# Reading a Minibinder Interface, Side Chain by Side Chain

The starting design is a 67-residue minibinder that lays two helices against an HTH Crp-type domain-containing protein from Hyphomicrobium.

Target: MQTPQNVAKLIPLKSKEPPQQLKFAPHIGRLAAFLQHHEHLNSHARAEANIIEVRRSDAEIAFHLGISMTALEQCFSELIRQKVIRLRGAFQIEILNSTRLSELARLKP

Starting design: MSPEELREFQRDRRAGRIGMALEEMAEAAENIANSGDPGFNAHQGALYQVLSDYVTRLLEEDLRAAQ

The two are predicted to dock like this:
């Protein structure tokens, strides 16, 4: 029945402010899950334990995730603002807070 | 990080993003050349176009910054 747990589309206008993650980075869960996946793939290398390599352009990532380039840029900016990640090179991303990354990955679309 | 290091980092990152997108375009073109599947080829063609638009945008940004 009835009301599904994804009532985010029904976020009450009684609250005049939507949840901040949804407002500033509407698909942040997709990017977080993508990065989490690469974090798991890199966990065995241990060369720099919390730095992952993602050799993909932003455009391909956005295409893969089914989001606009603008949305992807907003998601990266928000992860950086929350100190969840830091850019270390052209393709290297440091995971600063893996627990928070996992929480964000659960937020789905 | 010093201001000079930050500028160099950003320049290197932009160059890497352009280069990777060009590689991805070449890969998509190769995938189309090696496949007869219309649905897959349409998908790869859409990706190619998105990458081309992205590269064009980044190059235009570089030209403006050089002025």
């Amino acid at each position: 029945m009835q009301t599904p747990q994804n009532v985010a589309k029904l976020i009450p206008l009684k609250s005049k402010e939507p949840p901040q993650q949804l407002k500033f980075a509407p698909h942040i869960g997709r990017l977080a899950a993508f990065l989490q996946h690469h974090e798991h793939l890199n966990s065995h290398a241990r060369a720099e334990a919390n730095i992952i390599e993602v050799r993909r352009s932003d455009a391909e990532i956005a295409f893969h995730l089914g989001i606009s380039m603008t949305a992807l840029e907003q998601c990266f900016s928000e992860l950086i603002r929350q100190k969840v990640i830091r850019l270390r090179g052209a393709f290297q991303i440091e995971i600063l807070n893996s627990t928070r990354l996992s929480e964000l990955a659960r937020l789905k679309p | 990080m010093s201001p000079e290091e930050l500028r160099e980092f950003q320049r290197d990152r932009r160059a890497g993003r352009i280069g990777m997108a060009l590689e991805e375009m070449a890969e998509a073109a190769e995938n189309i050349a090696n496949s007869g599947d219309p649905g897959f080829n349409a998908h790869q063609g859409a990706l190619y176009q998105v990458l081309s638009d992205y590269v064009t945008r980044l190059l235009e940004e570089d030209l403006r910054a050089a002025q």

The binder's first helix lies mostly along the target's loops, around Arg55 to Ser57 and Arg88 to Phe91. Its second covers helical target residues, including Glu60, Phe63 and Glu73. All structures and binding changes here come from a model's assessment of each interface, with nothing measured. Every substitution is made in the best binder so far, the incumbent.

## 1. Positions 21, 46 and 57

Should we expect Ala21 to Tyr, Ala46 to Leu and Arg57 to His to change predicted binding? Yes, much for the worse. Before, Ala21 grazes the target's Ser57, Ala46 rests on its Phe63, and Arg57 pairs with its Glu73. The variant cannot be placed reliably, so crowding and a lost salt bridge are only suspects.

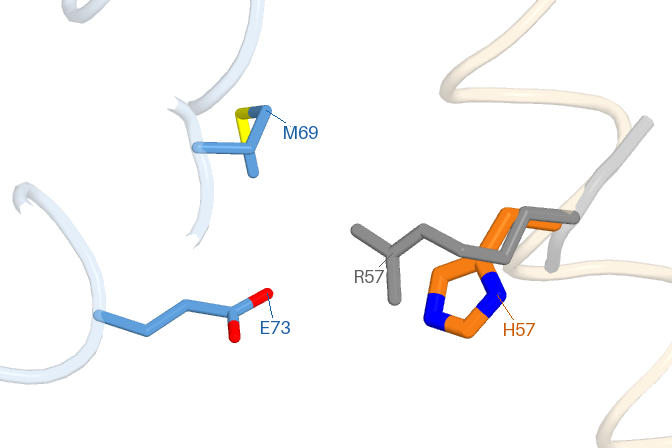
Arg57 to His, overlaid on the earlier pose near target Met69 and Glu73, with the old side chain gray, the new orange and target residues blue. Here and below, any dashes link polar atoms that lie close in one sampled model; the text follows the consensus of the predictions, so the two can differ.

## 2. Position 24

Is Glu24 to Thr predicted to bind more strongly or more weakly? More weakly. Glutamate hydrogen-bonds to both backbone and side chain of the target's Ser57. The shorter threonine bonds to target Glu60 instead, apparently a poor trade even though it removes a like-charge pairing.

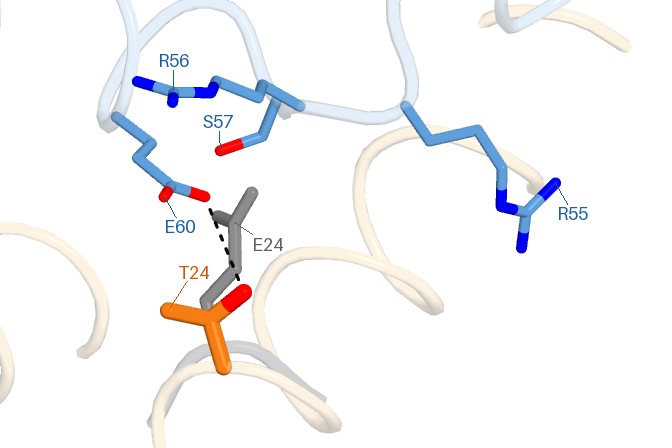
Glu24 to Thr beside target Ser57 and Glu60.

## 3. Position 13

What is your verdict on Arg13 to Lys: tighter, looser or the same? Looser, the model predicts. Lysine keeps the positive charge and the contact with target Ala90, and adds target Leu87, so the contacts do not explain the decline.

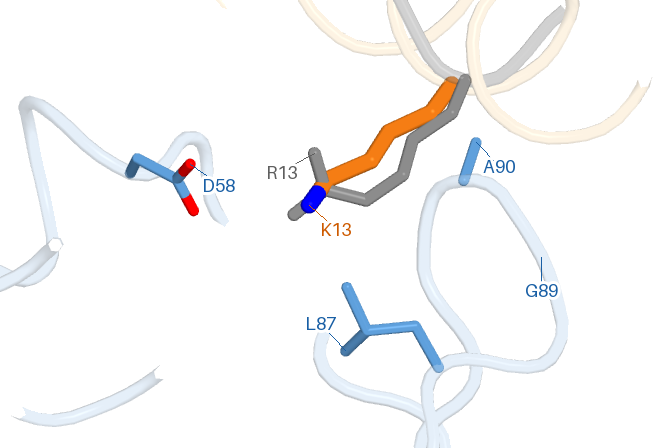
Arg13 to Lys near target Leu87 and Ala90.

## 4. Position 13

What is the predicted effect of Arg13 to Ile? Neutral. Isoleucine exchanges the target's Ala90 for its Leu87 and Gly89, suggesting that charge here is dispensable in this design. The starting design remains the incumbent.

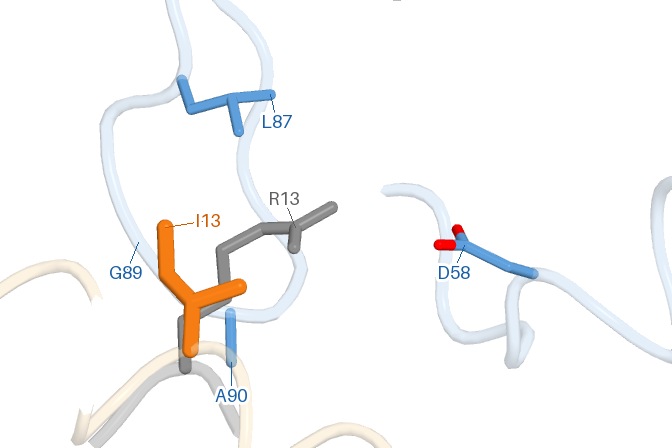
Arg13 to Ile near target Leu87, Gly89 and Ala90.

## 5. Position 47

Does Leu47 to Arg leave modelled binding intact, or change it? It changes it for the better. Leucine, on the second helix, lies against the target's Glu60 and Phe63. Arginine probably suits both, keeping the ring contact while forming a salt bridge with the acid. The binder's Arg17 also gains a hydrogen bond to the backbone of target Ala90. This variant becomes the incumbent.

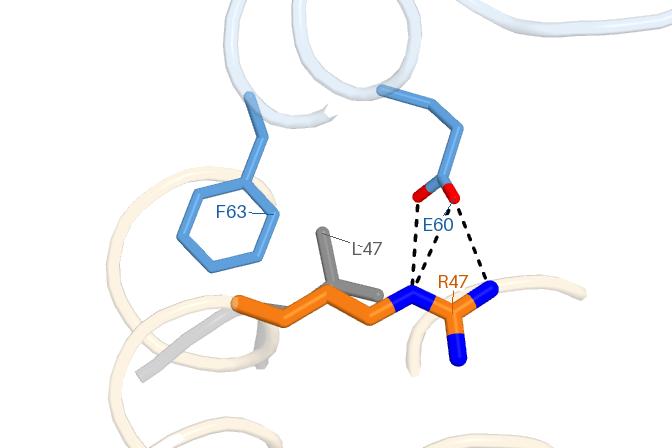
Leu47 to Arg beside target Glu60 and Phe63.

## 6. Position 46

Which word fits predicted binding after Ala46 to Phe, stronger or weaker? Weaker, by far. Both residues touch target Phe63, but the binder's Leu51 now loses target Ala59. The bulky ring may wedge the second helix away.

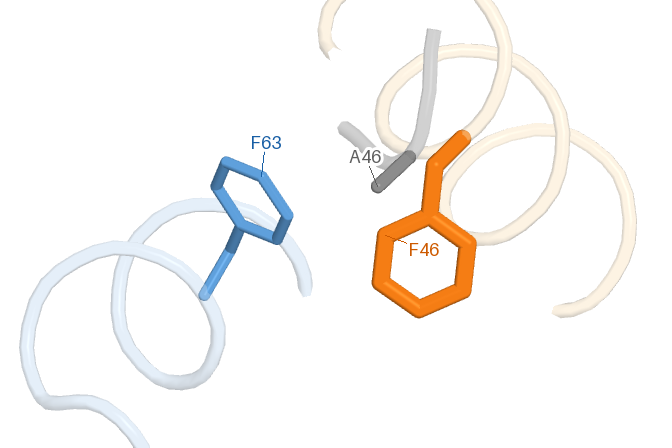
Ala46 to Phe against target Phe63.

## 7. Positions 13, 50 and 54

Tighter, looser or the same for Arg13 to Lys, Val50 to Leu and Tyr54 to Met? Far looser, by prediction. In the incumbent, Arg13 and Val50 only brush the target, while Tyr54 covers its Ser57 to Ala59 and Met69. No dependable arrangement emerges for the variant, and the blame cannot be divided.

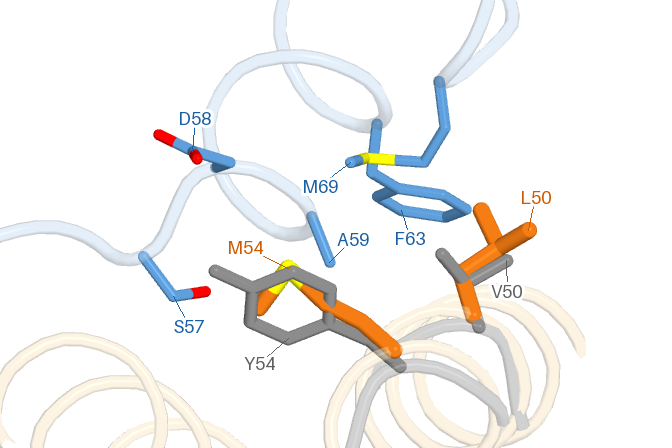
Tyr54 to Met and Val50 to Leu, overlaid on the earlier pose near target Ala59, Phe63 and Met69.

## 8. Positions 15, 20 and 63

What is the computed effect of Ala15 to His, Met20 to Gln and Leu63 to Ala? Positive. Glutamine keeps methionine's packing against the target's Arg55 to Ser57 and Phe91, and adds a hydrogen bond to that Arg55's backbone. Binder positions 15 and 63 make no lasting contact before or after. The bond is a plausible contributor, though no variant isolates it. All three substitutions carry forward.

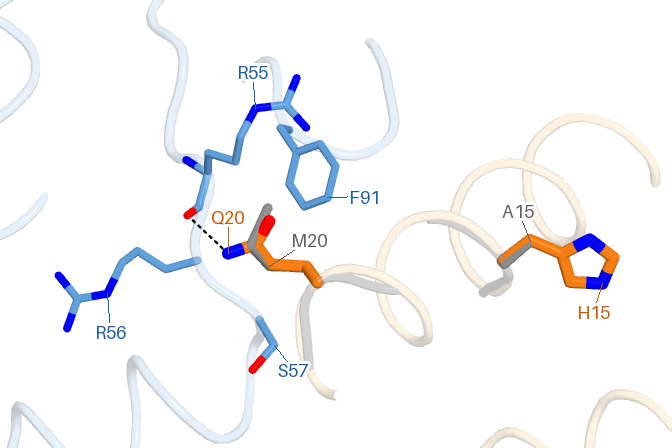
Met20 to Gln and Ala15 to His, with target Arg55 and Phe91.

## 9. Positions 13, 46 and 54

Would Arg13 to Ala, Ala46 to Ile and Tyr54 to Phe leave predicted binding intact? No, it worsens greatly. The original residues meet the target at Ala90, at Phe63 and around Ala59, respectively, while the variant finds no convincing fit. Bulk at position 46 is again a possible cause.

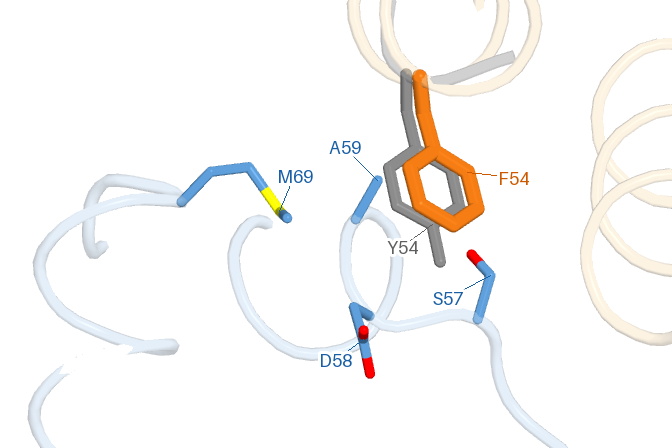
Tyr54 to Phe, overlaid on the earlier pose near target Ala59 and Met69.

## 10. Position 54

Stronger or weaker with Tyr54 to Ser? Neither; the prediction is about equal. Serine only skims the target's Ala59 and Met69, where tyrosine packs broadly, so the ring seems to contribute less than its contacts suggest. The incumbent keeps tyrosine.

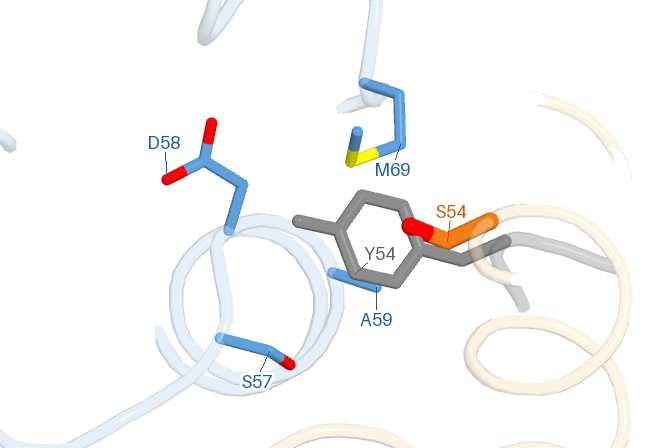
Tyr54 to Ser near target Ala59 and Met69.

## 11. Position 17

How do you call Arg17 to Gln: tighter, looser or the same? Tighter, in the model. Arginine forms a salt bridge with target Asp58 and bonds to the target backbone at Arg56 and Ala90. Glutamine bonds to that backbone at Asp58 and Ala90, while the binder's Arg13 takes over the salt bridge. The two neighbours seem to share the work better, and this variant becomes the incumbent.

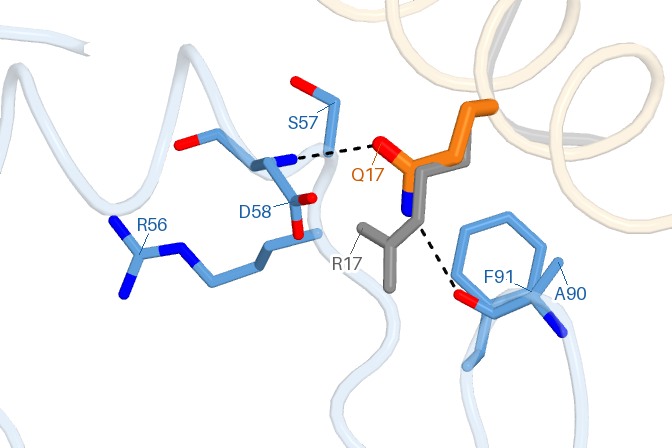
Arg17 to Gln among target Arg56, Asp58 and Ala90.

## 12. Position 47

What does Arg47 to Asn do to predicted binding? The effect is strongly negative. Arginine engages the target's Glu60 and Phe63, whereas the variant has no trustworthy placement. Uncharged leucine supports the starting interface, so asparagine probably lacks reach and nonpolar surface as well as charge.

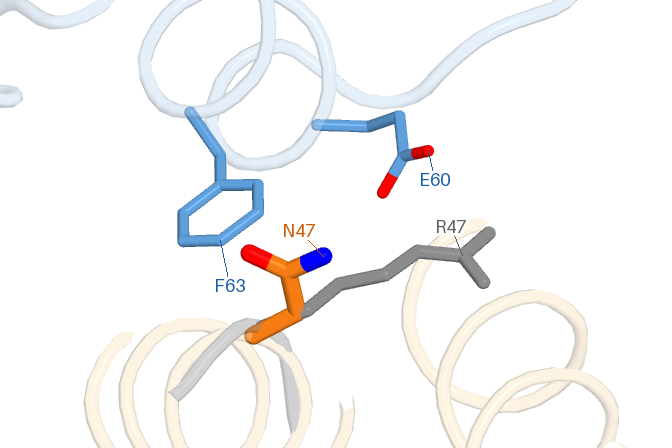
Arg47 to Asn, overlaid on the earlier pose beside target Glu60 and Phe63.

## 13. Positions 13, 24 and 50

Should Arg13 to Pro, Glu24 to Ser and Val50 to Asp alter computed binding? They do, sharply for the worse. The originals engage the target's Asp58, Ser57 and Phe63, respectively, and how the variant sits is uncertain. Proline may disturb the helix, serine may fall short, and aspartate would put charge against a ring.

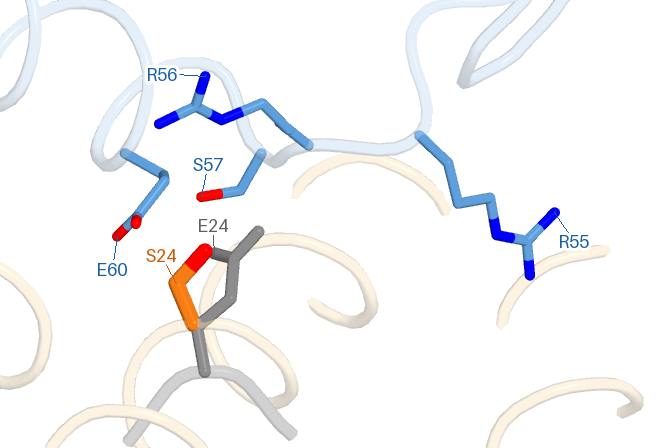
Glu24 to Ser, overlaid on the earlier pose near target Ser57 and Glu60.

## 14. Position 57

Would you pick stronger or weaker for Arg57 to Lys? Neither; predicted binding is about equal. Lysine preserves the salt bridge to target Glu73, so either positive side chain seems to serve, although the binder's Val50 loses target Phe63. The incumbent stands.

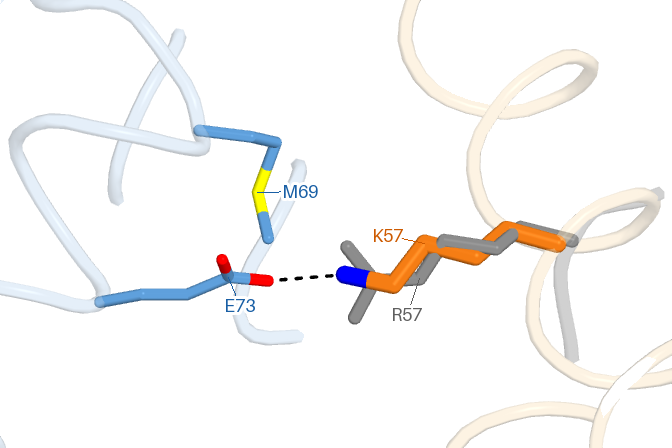
Arg57 to Lys near target Met69 and Glu73.

## 15. Positions 16, 20 and 24

What is the verdict on Gly16 to Met, Gln20 to Tyr and Glu24 to Arg? Much looser, as modelled. Methionine rests on target Ala90, which glycine only grazes, and tyrosine keeps glutamine's contacts. Arginine gains a salt bridge to target Glu60 but gives up the hydrogen bonds to target Ser57. That loss echoes variant 2, though added bulk may also matter.

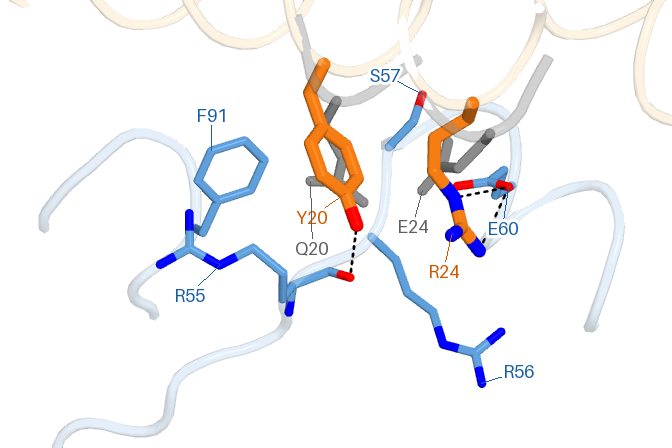
Gln20 to Tyr and Glu24 to Arg near target Arg55, Ser57 and Glu60.

## 16. Positions 47, 54 and 57

What is the predicted effect of Arg47 to Tyr, Tyr54 to Phe and Arg57 to Tyr? Negative. Binder positions 47 and 54 still pack against the target, but the salt bridges to its Glu60 and Glu73 disappear, which plausibly explains the decline.

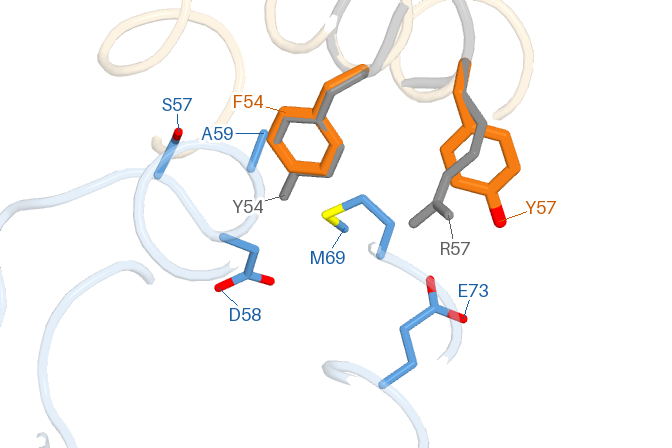
Tyr54 to Phe and Arg57 to Tyr near target Met69 and Glu73.

## What this target asks for

The best design is variant 11, predicted to bind far better than the start. It carries Ala15 to His, Arg17 to Gln, Met20 to Gln, Leu47 to Arg and Leu63 to Ala.

Final design: MSPEELREFQRDRRHGQIGQALEEMAEAAENIANSGDPGFNAHQGARYQVLSDYVTRLLEEDARAAQ

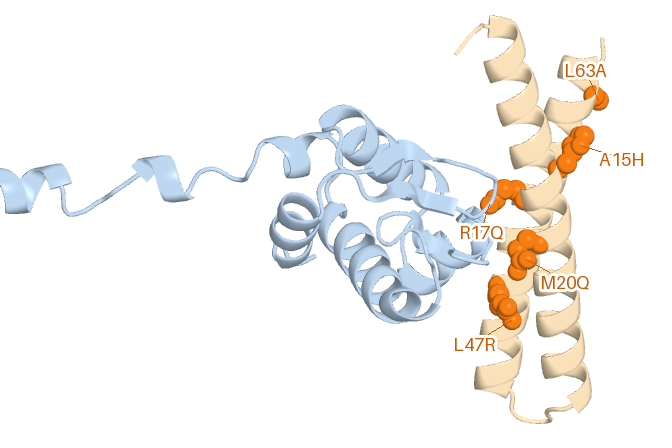
The final complex, with the target pale blue, the binder pale orange and side chains that differ from the start as orange spheres.

On the binder's first helix, the predictions favor hydrogen-bonding side chains that reach the target's backbone: Gln17, Glu24 and probably Gln20. Beside them, Phe9 and Arg13 lie against the target around Leu87 and Gly89, with Arg13 also pairing with its Asp58.

On the second helix, they favor a long, positive side chain at 47 that spans the target's Glu60 and Phe63, a small residue at 46, and probably a positive one at 57 facing target Glu73. Position 54 tolerates serine. They argue against adding bulk at 46, placing a short polar residue at 47, or surrendering Glu24's hydrogen bonds to target Ser57 for a better charge match.